Client: The target is the glycine cleavage system transcriptional repressor from Oceanospirillaceae.

Target sequence: MDTIWLTAIAGDDCPDLLQRFTDTIALFEGRLLDQQLAGMDGMISGLLRFQLPQVHADCVWRHLEGVAGNRLRILSRQQQTPVMEQEPSITLDICAPFRSGLDLEIRLILESHGIATDDFNQQISGCQDQAIRQLQIHLTAHATRPIHRQRLETALTRLMPGLTLDLGVEGQLEHGTAH

Starting minibinder sequence: SMRALRGLLRVIRRLKRKARRLPTADLRRRMLNLLDDVRGMAPRFTADESRYVARRLREVFGAFARADRALQ

In silico complex, binder last:
């Protein structure tokens, strides 16, 4: 059972703190769904939306309060059904032999290329006679900085023999340039 | 309790040594930060939480290492 959380944060603009938040969420099998943050003069504020397994929610919130310390204030914790208004600029379809952890590996590569995931869906399928199951991922995302398309596709295909991908891009996503 | 906590701390020490060898600077920094954050929270975990987190840390480290290799 997964839960969706919307939280307001404000405090010192420290990129490492936000990254520590997202890595903590991933440790507990959650994921960051969306962020709407603004920075000015060393301060940051805004909203984070993320998904957590219900059984881990209390532990995650205790951990996030510890990570935030006195530098970043968590102003609210609202459980909700998500409402997405943002149109994606990137679609990615991936099919690969299933391996535990492959979904996190894909997310890490995307993040390293400046891609923030808006929606991430996965399915695992297979026949009862086969030891190897298939992972299918459909995600939508947007670029936070310029994307080198060829490097991205190369890194993703290196994760696993038999990985196939279909990268769809809307707008101005060119080699060495991105929105 | 104490055994689960000591087990978690042992996993953290081992993974920190391995994490220092990650070639990609961003991934190395992120993993070390995560391990330090978990170490700070470890005394506040129940025994079940300690065992769960110890397993998850190994799995997450594996994903970081595989992503790092793919980025090379």
């Amino acid at each position: 059972m997964d839960t969706i959380w919307l939280t307001a944060i404000a405090g010192d603009d420290c990129p490492d703190l936000l990254q520590r938040f997202t890595d903590t969420i991933a440790l507990f099998e959650g994921r960051l769904l969306d962020q709407q943050l603004a920075g000015m003069d060393g301060m940051i504020s805004g909203l984070l939306r993320f998904q957590l397994p219900q059984v881990h929610a209390d532990c995650v919130w205790r951990h996030l309060e510890g990570v935030a310390g006195n530098r970043l204030r968590i102003l609210s914790r609202q459980q909700q059904t998500p409402v997405m208004e943002q149109e994606p600029s990137i679609t990615l379809d991936i099919c690969a032999p299933f391996r535990s952890g492959l979904d996190l590996e894909i997310r890490l590569i995307l993040e390293s290329h400046g891609i923030a995931t808006d929606d991430f869906n996965q399915q695992i399928s297979g026949c009862q006679d086969q030891a190897i199951r298939q992972l299918q991922i459909h995600l939508t995302a947007h670029a936070t900085r310029p994307i080198h398309r060829q490097r991205l596709e190369t890194a993703l295909t290196r994760l696993m023999p038999g990985l196939t991908l279909d990268l769809g891009v809307e707008g101005q996503l060119e080699h060495g340039t991105a929105h | 309790s104490m055994r689960a906590l000591r087990g978690l701390l042992r996993v953290i020490r081992r993974l920190k040594r391995k994490a220092r060898r990650l070639p990609t600077a961003d991934l190395r920094r992120r993993m070390l930060n995560l391990l330090d954050d978990v170490r700070g929270m470890a005394p506040r975990f129940t025994a079940d939480e300690s065992r769960y987190v110890a397993r998850r840390l190994r799995e997450v480290f594996g994903a970081f290492a595989r992503a790092d290799r793919a980025l090379q």

Consultant: Every structure and binding outcome here comes from computation, and none from measurement.

Client: Binder R29 forms a salt bridge with target D16 and a hydrogen bond with Q19. Binder R56 hydrogen-bonds to the backbone of target A26 and L27 and rests against L27 and E29. Does the R29Q/R56E variant enhance binding?

Consultant: No, it greatly reduces predicted binding, so the starting design remains the parent, the one we build on. No reliable bound arrangement emerges. Losing positive charges near acidic target residues is a plausible cause, but either change could be responsible.

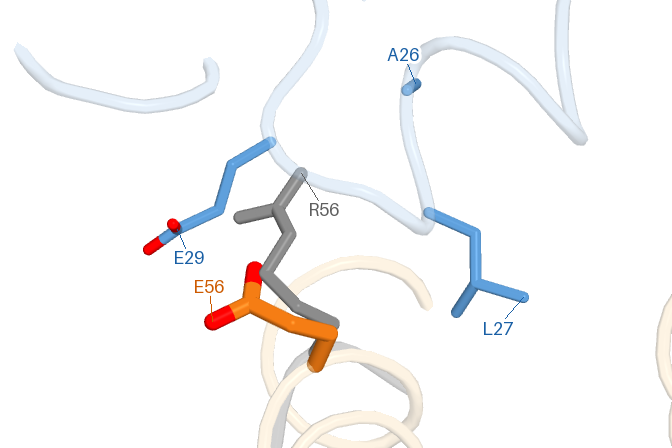
R56E beside target A26, L27 and E29, with the old side chain gray, the new one orange and target residues blue. Dashes in these pictures mark polar contacts in a single prediction; some don't hold up in repeat predictions, and the text doesn't count them.

Client: Binder T24, in a loop, and D26, in helix 2, have no lasting target contacts. I'm curious whether T24N with D26Y leaves the target bound more firmly.

Consultant: No, far less firmly in the prediction. Binder N24 still has no partner, while Y26 touches and hydrogen-bonds to target Q19. However, binder R30, L34 and V60 lose contacts with target E111, L27 and L104, respectively, so the pair may disturb how the binder sits.

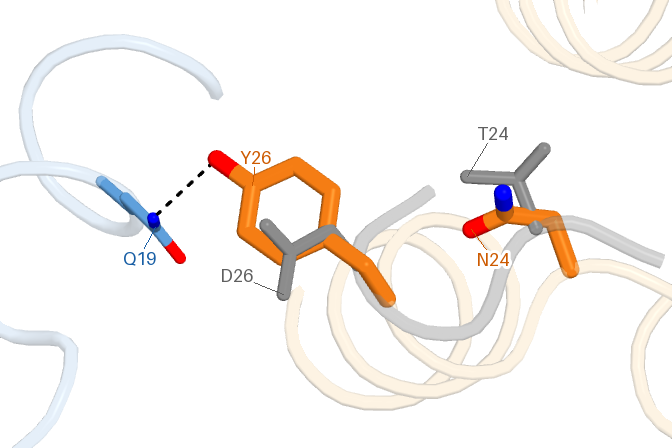
D26Y and T24N, with target Q19.

Client: In helix 3, binder Y52 lies against target F28 and H56 and hydrogen-bonds to E29 and H56. Binder A67 touches target L108. Does Y52F with A67G improve binding?

Consultant: No, predicted binding is much worse, and the binder has no convincing placement. Phenylalanine lacks tyrosine's hydrogen-bonding hydroxyl, and glycine tends to loosen helices. Either could matter.

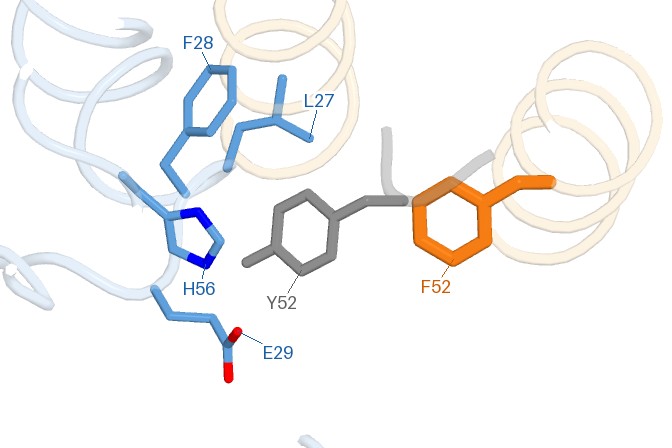
Y52F with target L27, F28, E29 and H56, the variant overlaid on the parent's pose.

Client: Binder D26 has no steady partner, and A63, in helix 3, touches target L104. Does the D26N/A63E variant enhance binding?

Consultant: Yes, it enhances predicted binding and becomes the parent. Neither new residue holds a target contact, and binder A70 and Q72 lose their backbone hydrogen bonds to target R158. The contacts don't explain the gain.

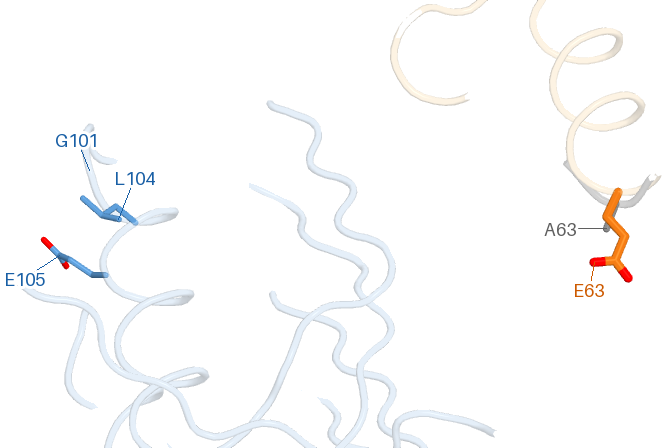
A63E with target G101, L104 and E105.

Client: Binder R30, in helix 2, touches target Q19 and forms a salt bridge with D23. Binder E49, in helix 3, touches target C59 and bridges to R62. Would R30H with E49S hold the target more firmly than the parent does?

Consultant: No, it is expected to hold far less firmly, with no dependable docking position. Mostly neutral histidine and short, uncharged serine are poor replacements in salt bridges, which may explain the drop, though their effects can't be separated.

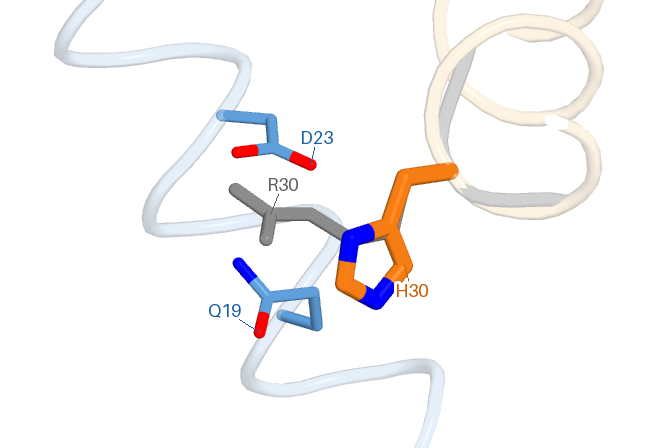
R30H with target Q19 and D23, the variant overlaid on the parent's pose.

Client: Binder F45, in the loop between helices 2 and 3, rests on target C59. Does F45Y improve binding?

Consultant: Yes, predicted binding improves, and this is the new parent. Y45 keeps the contact with target C59 and also touches and hydrogen-bonds to target H63, although binder V38 loses its contact with that histidine. The added hydroxyl probably supplies a polar link while the ring preserves the packing.

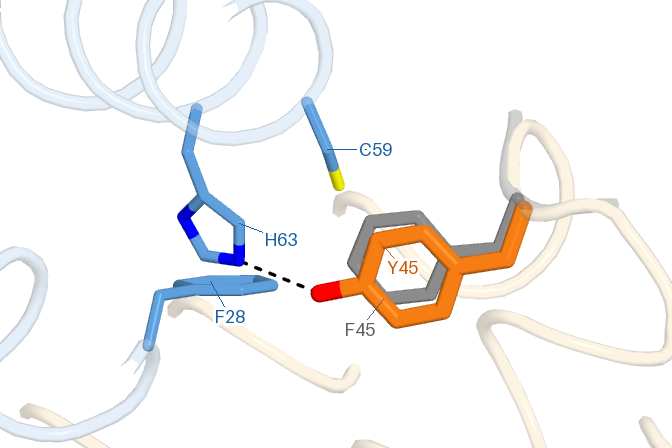
F45Y with target F28, C59 and H63.

Client: Binder E49 meets target C59 and R62, while binder R56 bonds to the target backbone at A26 and L27 and touches E29. Does the E49Y/R56Y variant enhance binding?

Consultant: No, it sharply reduces modelled binding. The binder shifts, with Y49 against target F28, H56 and C59 and hydrogen-bonded to H56. Binder Y56 touches target L27 and E29. The R62 salt bridge and the backbone bonds vanish, as does binder Y52's bond to target E29. Aromatic packing apparently cannot make up for those polar links.

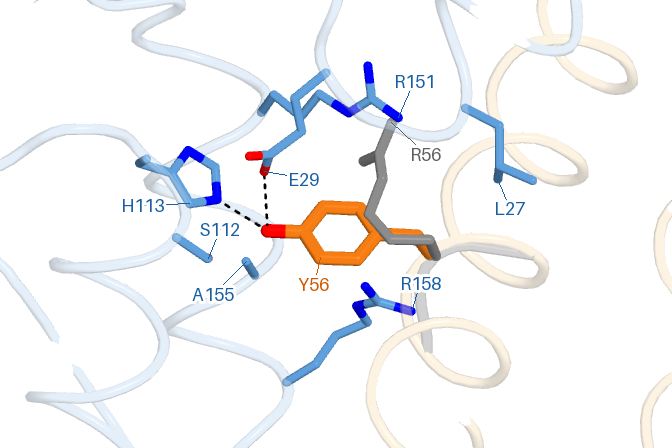
R56Y with target L27, E29, S112, H113, R151, A155 and R158, the parent overlaid on the new pose.

Client: Binder D37, in helix 2, forms a salt bridge with target R20 and touches V67, and binder R56 has those backbone bonds. Does D37N with R56L leave the target more firmly bound?

Consultant: No, much less firmly, according to the prediction, which finds no trustworthy complex. Asparagine lacks the charge for the bridge, and leucine's side chain cannot donate hydrogen bonds, so both may contribute.

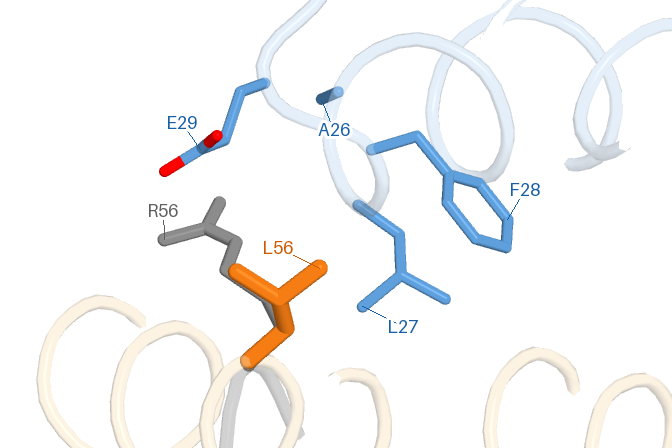
R56L with target A26, L27, F28 and E29.

Client: Does D37M alone, replacing that same partner of target R20 and V67, improve binding?

Consultant: No, it makes computed binding far worse. Binder M37 lies against target T24 and V67 but has no salt bridge. Binder N33 also loses target R20, and binder L34 loses target L27. This suggests that pairing with the arginine matters more here than hydrophobic contact.

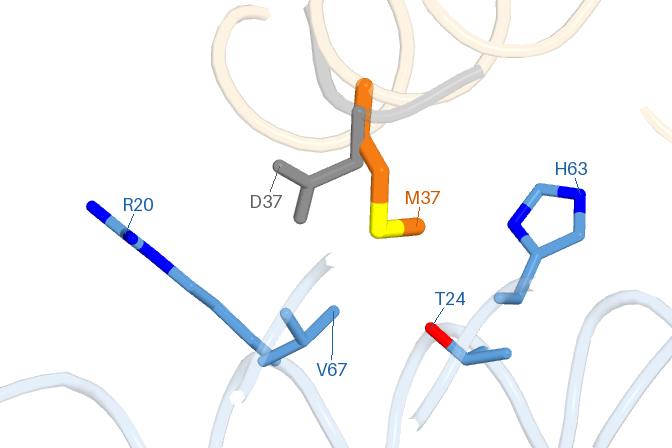
D37M with target R20, T24, H63 and V67.

Client: Binder R56 bonds to the target backbone beside E29, and binder V60, one helical turn along, touches target L27. Does the R56E/V60L variant enhance binding?

Consultant: No, predicted binding falls steeply. Binder E56 loses the backbone bonds and puts a negative charge beside target E29. Binder L60 touches target L27 and L104, while binder L34 loses L27. Repulsion and missing hydrogen bonds are likely causes, though this pair alone can't establish that.

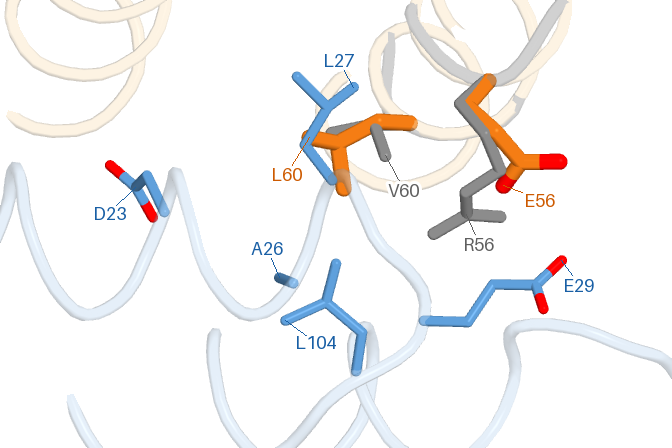
R56E and V60L with target D23, A26, L27, E29 and L104, the parent overlaid on the new pose.

Client: In helix 2, binder R39 has no regular target contact, and M41 leans on target R62 and H63. I'd appreciate your view on whether R39K with M41E binds more firmly.

Consultant: Yes, more firmly in the prediction, so both changes join the parent. Binder K39 has no partner either. Binder E41 touches only target H63, and binder V38 regains its contact there. A negative charge may suit the neighbourhood of target R62, but no new salt bridge appears, and neither change can be credited alone.

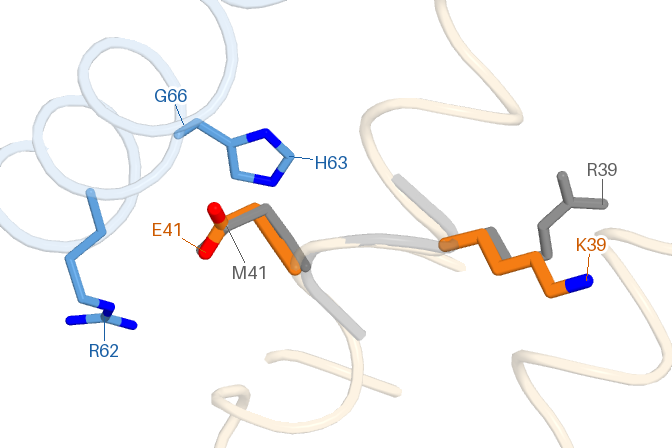
M41E and R39K with target R62, H63 and G66.

Client: Also in helix 2, binder N33 touches target R20, and binder V38 touches target H63. Does N33E with V38D improve binding?

Consultant: No, modelled binding is far worse. Binder E33 still touches target R20 but sits near negatively charged D16, and binder D38 has no stable contact. The binder moves, separating its D37 from target R20 and V67, and its E41 from target H63. The extra negative charges plausibly displace this helix.

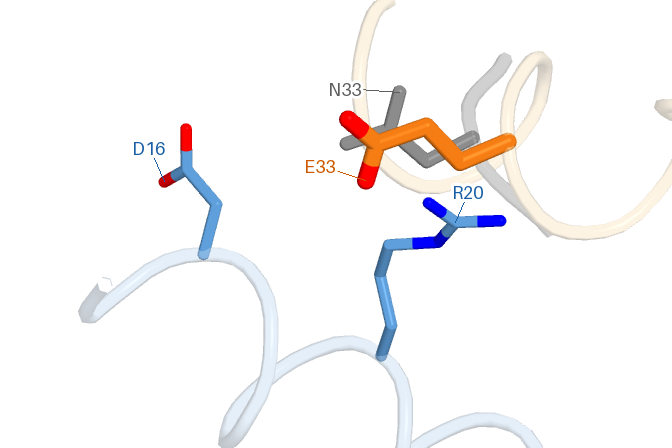
N33E with target D16 and R20.

Client: Binder L57, in helix 3, sits against target L27. Does the L57D variant enhance binding?

Consultant: No, it greatly reduces predicted binding. D57 only grazes target L27. A short, charged side chain probably cannot cover that leucine, and it is costly to withdraw from water.

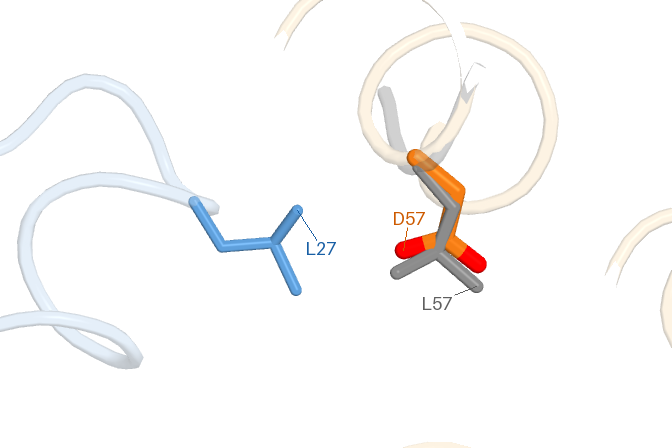
L57D with target L27.

Client: Binder A65, in helix 3, makes no consistent target contact. Would A65Q leave the target bound more firmly?

Consultant: No, about as firmly in the prediction, so the parent keeps alanine. Q65 doesn't engage the target either, which probably explains the indifference.

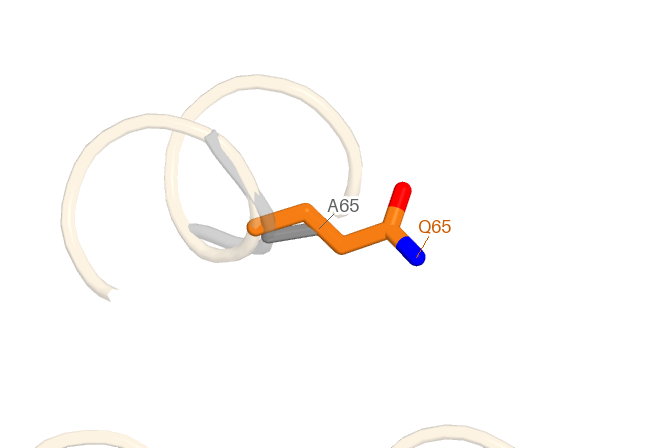
A65Q, with no target residue near enough to draw.

Client: Binder Y52 engages target F28, E29 and H56, and binder R56 engages target A26, L27 and E29. Does Y52H with R56W improve binding?

Consultant: No, it makes expected binding much worse. Binder H52 touches only target H56, and binder W56 only target E29, both without hydrogen bonds. Binder L34 and V38 also lose target L27 and H63, respectively. These rings seem unable to reproduce the original bonding geometry.

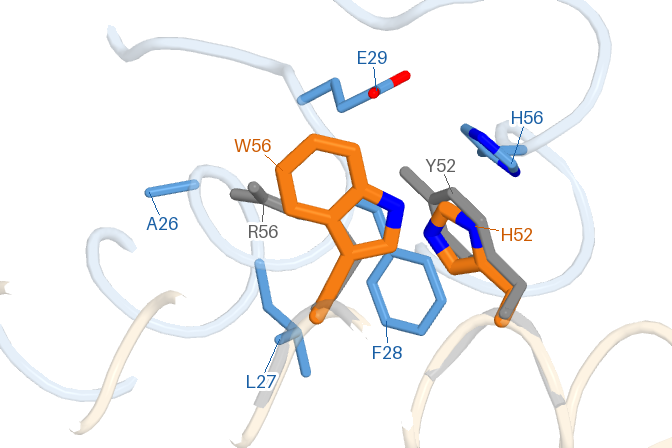
R56W and Y52H with target A26, L27, F28, E29 and H56.

Client: Does Y52L alone, replacing that partner of target F28, E29 and H56, enhance binding?

Consultant: No, computed binding drops sharply. Binder L52 still touches target H56 but loses F28 and the hydrogen bonds. The binder repositions: its R55 gains a salt bridge with target E29, while its L34 and V38 lose target L27 and H63. The site likely needs tyrosine's ring, its hydroxyl, or both.

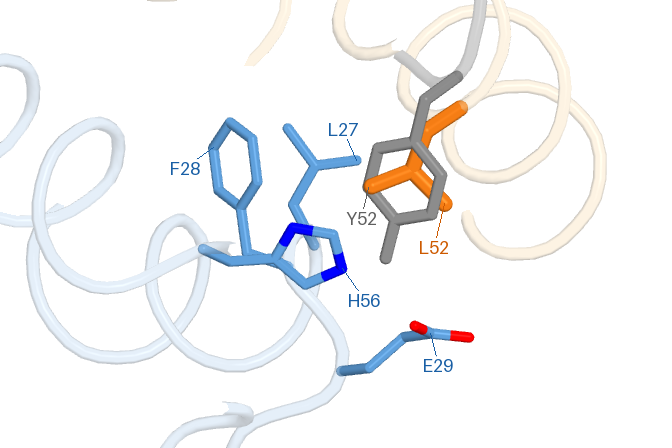
Y52L with target L27, F28, E29 and H56.

Client: Binder L34, in helix 2, rests on target D23 and L27. Binder E49 touches target C59 and bridges to R62. I'm curious whether L34W with E49M binds more firmly.

Consultant: No, it is predicted to bind far less firmly. Binder W34 keeps its neighbours and adds a hydrogen bond to the target D23 backbone. Binder M49 touches target F28 and C59 but loses the salt bridge. That loss would fit every variant at binder position 49, although each carries a second change, and tryptophan's bulk may also matter.

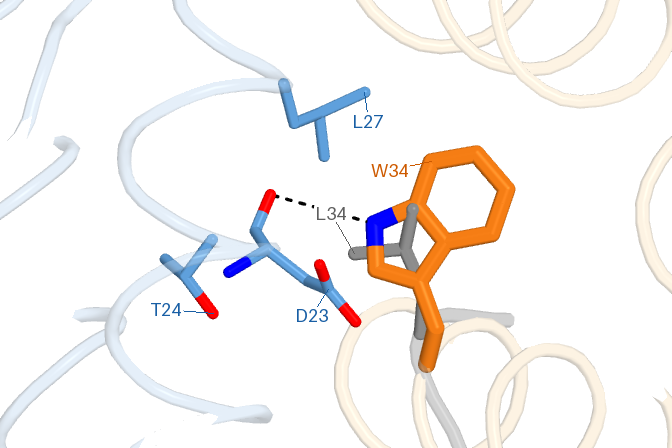
L34W with target D23, T24 and L27.

Client: Binder V60 touches target L27. Does V60L by itself improve binding?

Consultant: No, it's roughly neutral in the prediction, and the parent keeps valine. Binder L60 still touches target L27, while binder L34 loses that contact. Either hydrophobic side chain seems adequate, which points to R56E as the main problem in the earlier R56E/V60L variant, albeit on a different parent.

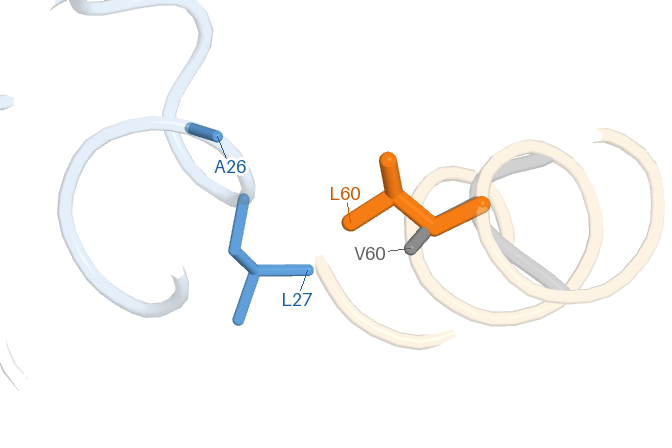
V60L with target A26 and L27.

Client: Which design comes out best overall?

Consultant: The one carrying D26N, R39K, M41E, F45Y and A63E. It is predicted to bind far better than the start, with a confidently modelled interface. Of its changes, only F45Y is assessed alone.

Final sequence: SMRALRGLLRVIRRLKRKARRLPTANLRRRMLNLLDDVKGEAPRYTADESRYVARRLREVFGEFARADRALQ

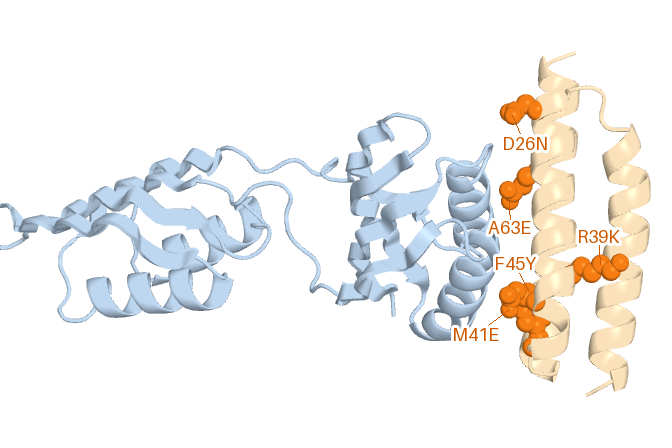
The whole final complex, with the target pale blue, the binder pale orange and side chains that differ from the start as orange spheres.

Client: What does this target want from a binder?

Consultant: The predictions favor a hydrophobic centre surrounded by well-matched polar contacts. Binder L34, V53, L57 and V60 cover target L27 and F28, with the clearest case for a nonpolar side chain at 57 and room for valine or leucine at 60. They favor tyrosines at binder 45 and 52, combining packing with hydrogen bonds to target H63 and to target E29 and H56, respectively. Arginine appears best suited to binder 56, where it reaches the target backbone, although every replacement there comes with another change.

Around that centre, they favor complementary charges, most clearly binder D37 against target R20. Binder R29, R30 and E49 pair with target D16, D23 and R62, respectively, though support for those comes only from paired changes. The predictions argue against burying a charge on target L27, placing acids beside target D16 or E29, and trading these salt bridges and hydrogen bonds for extra packing.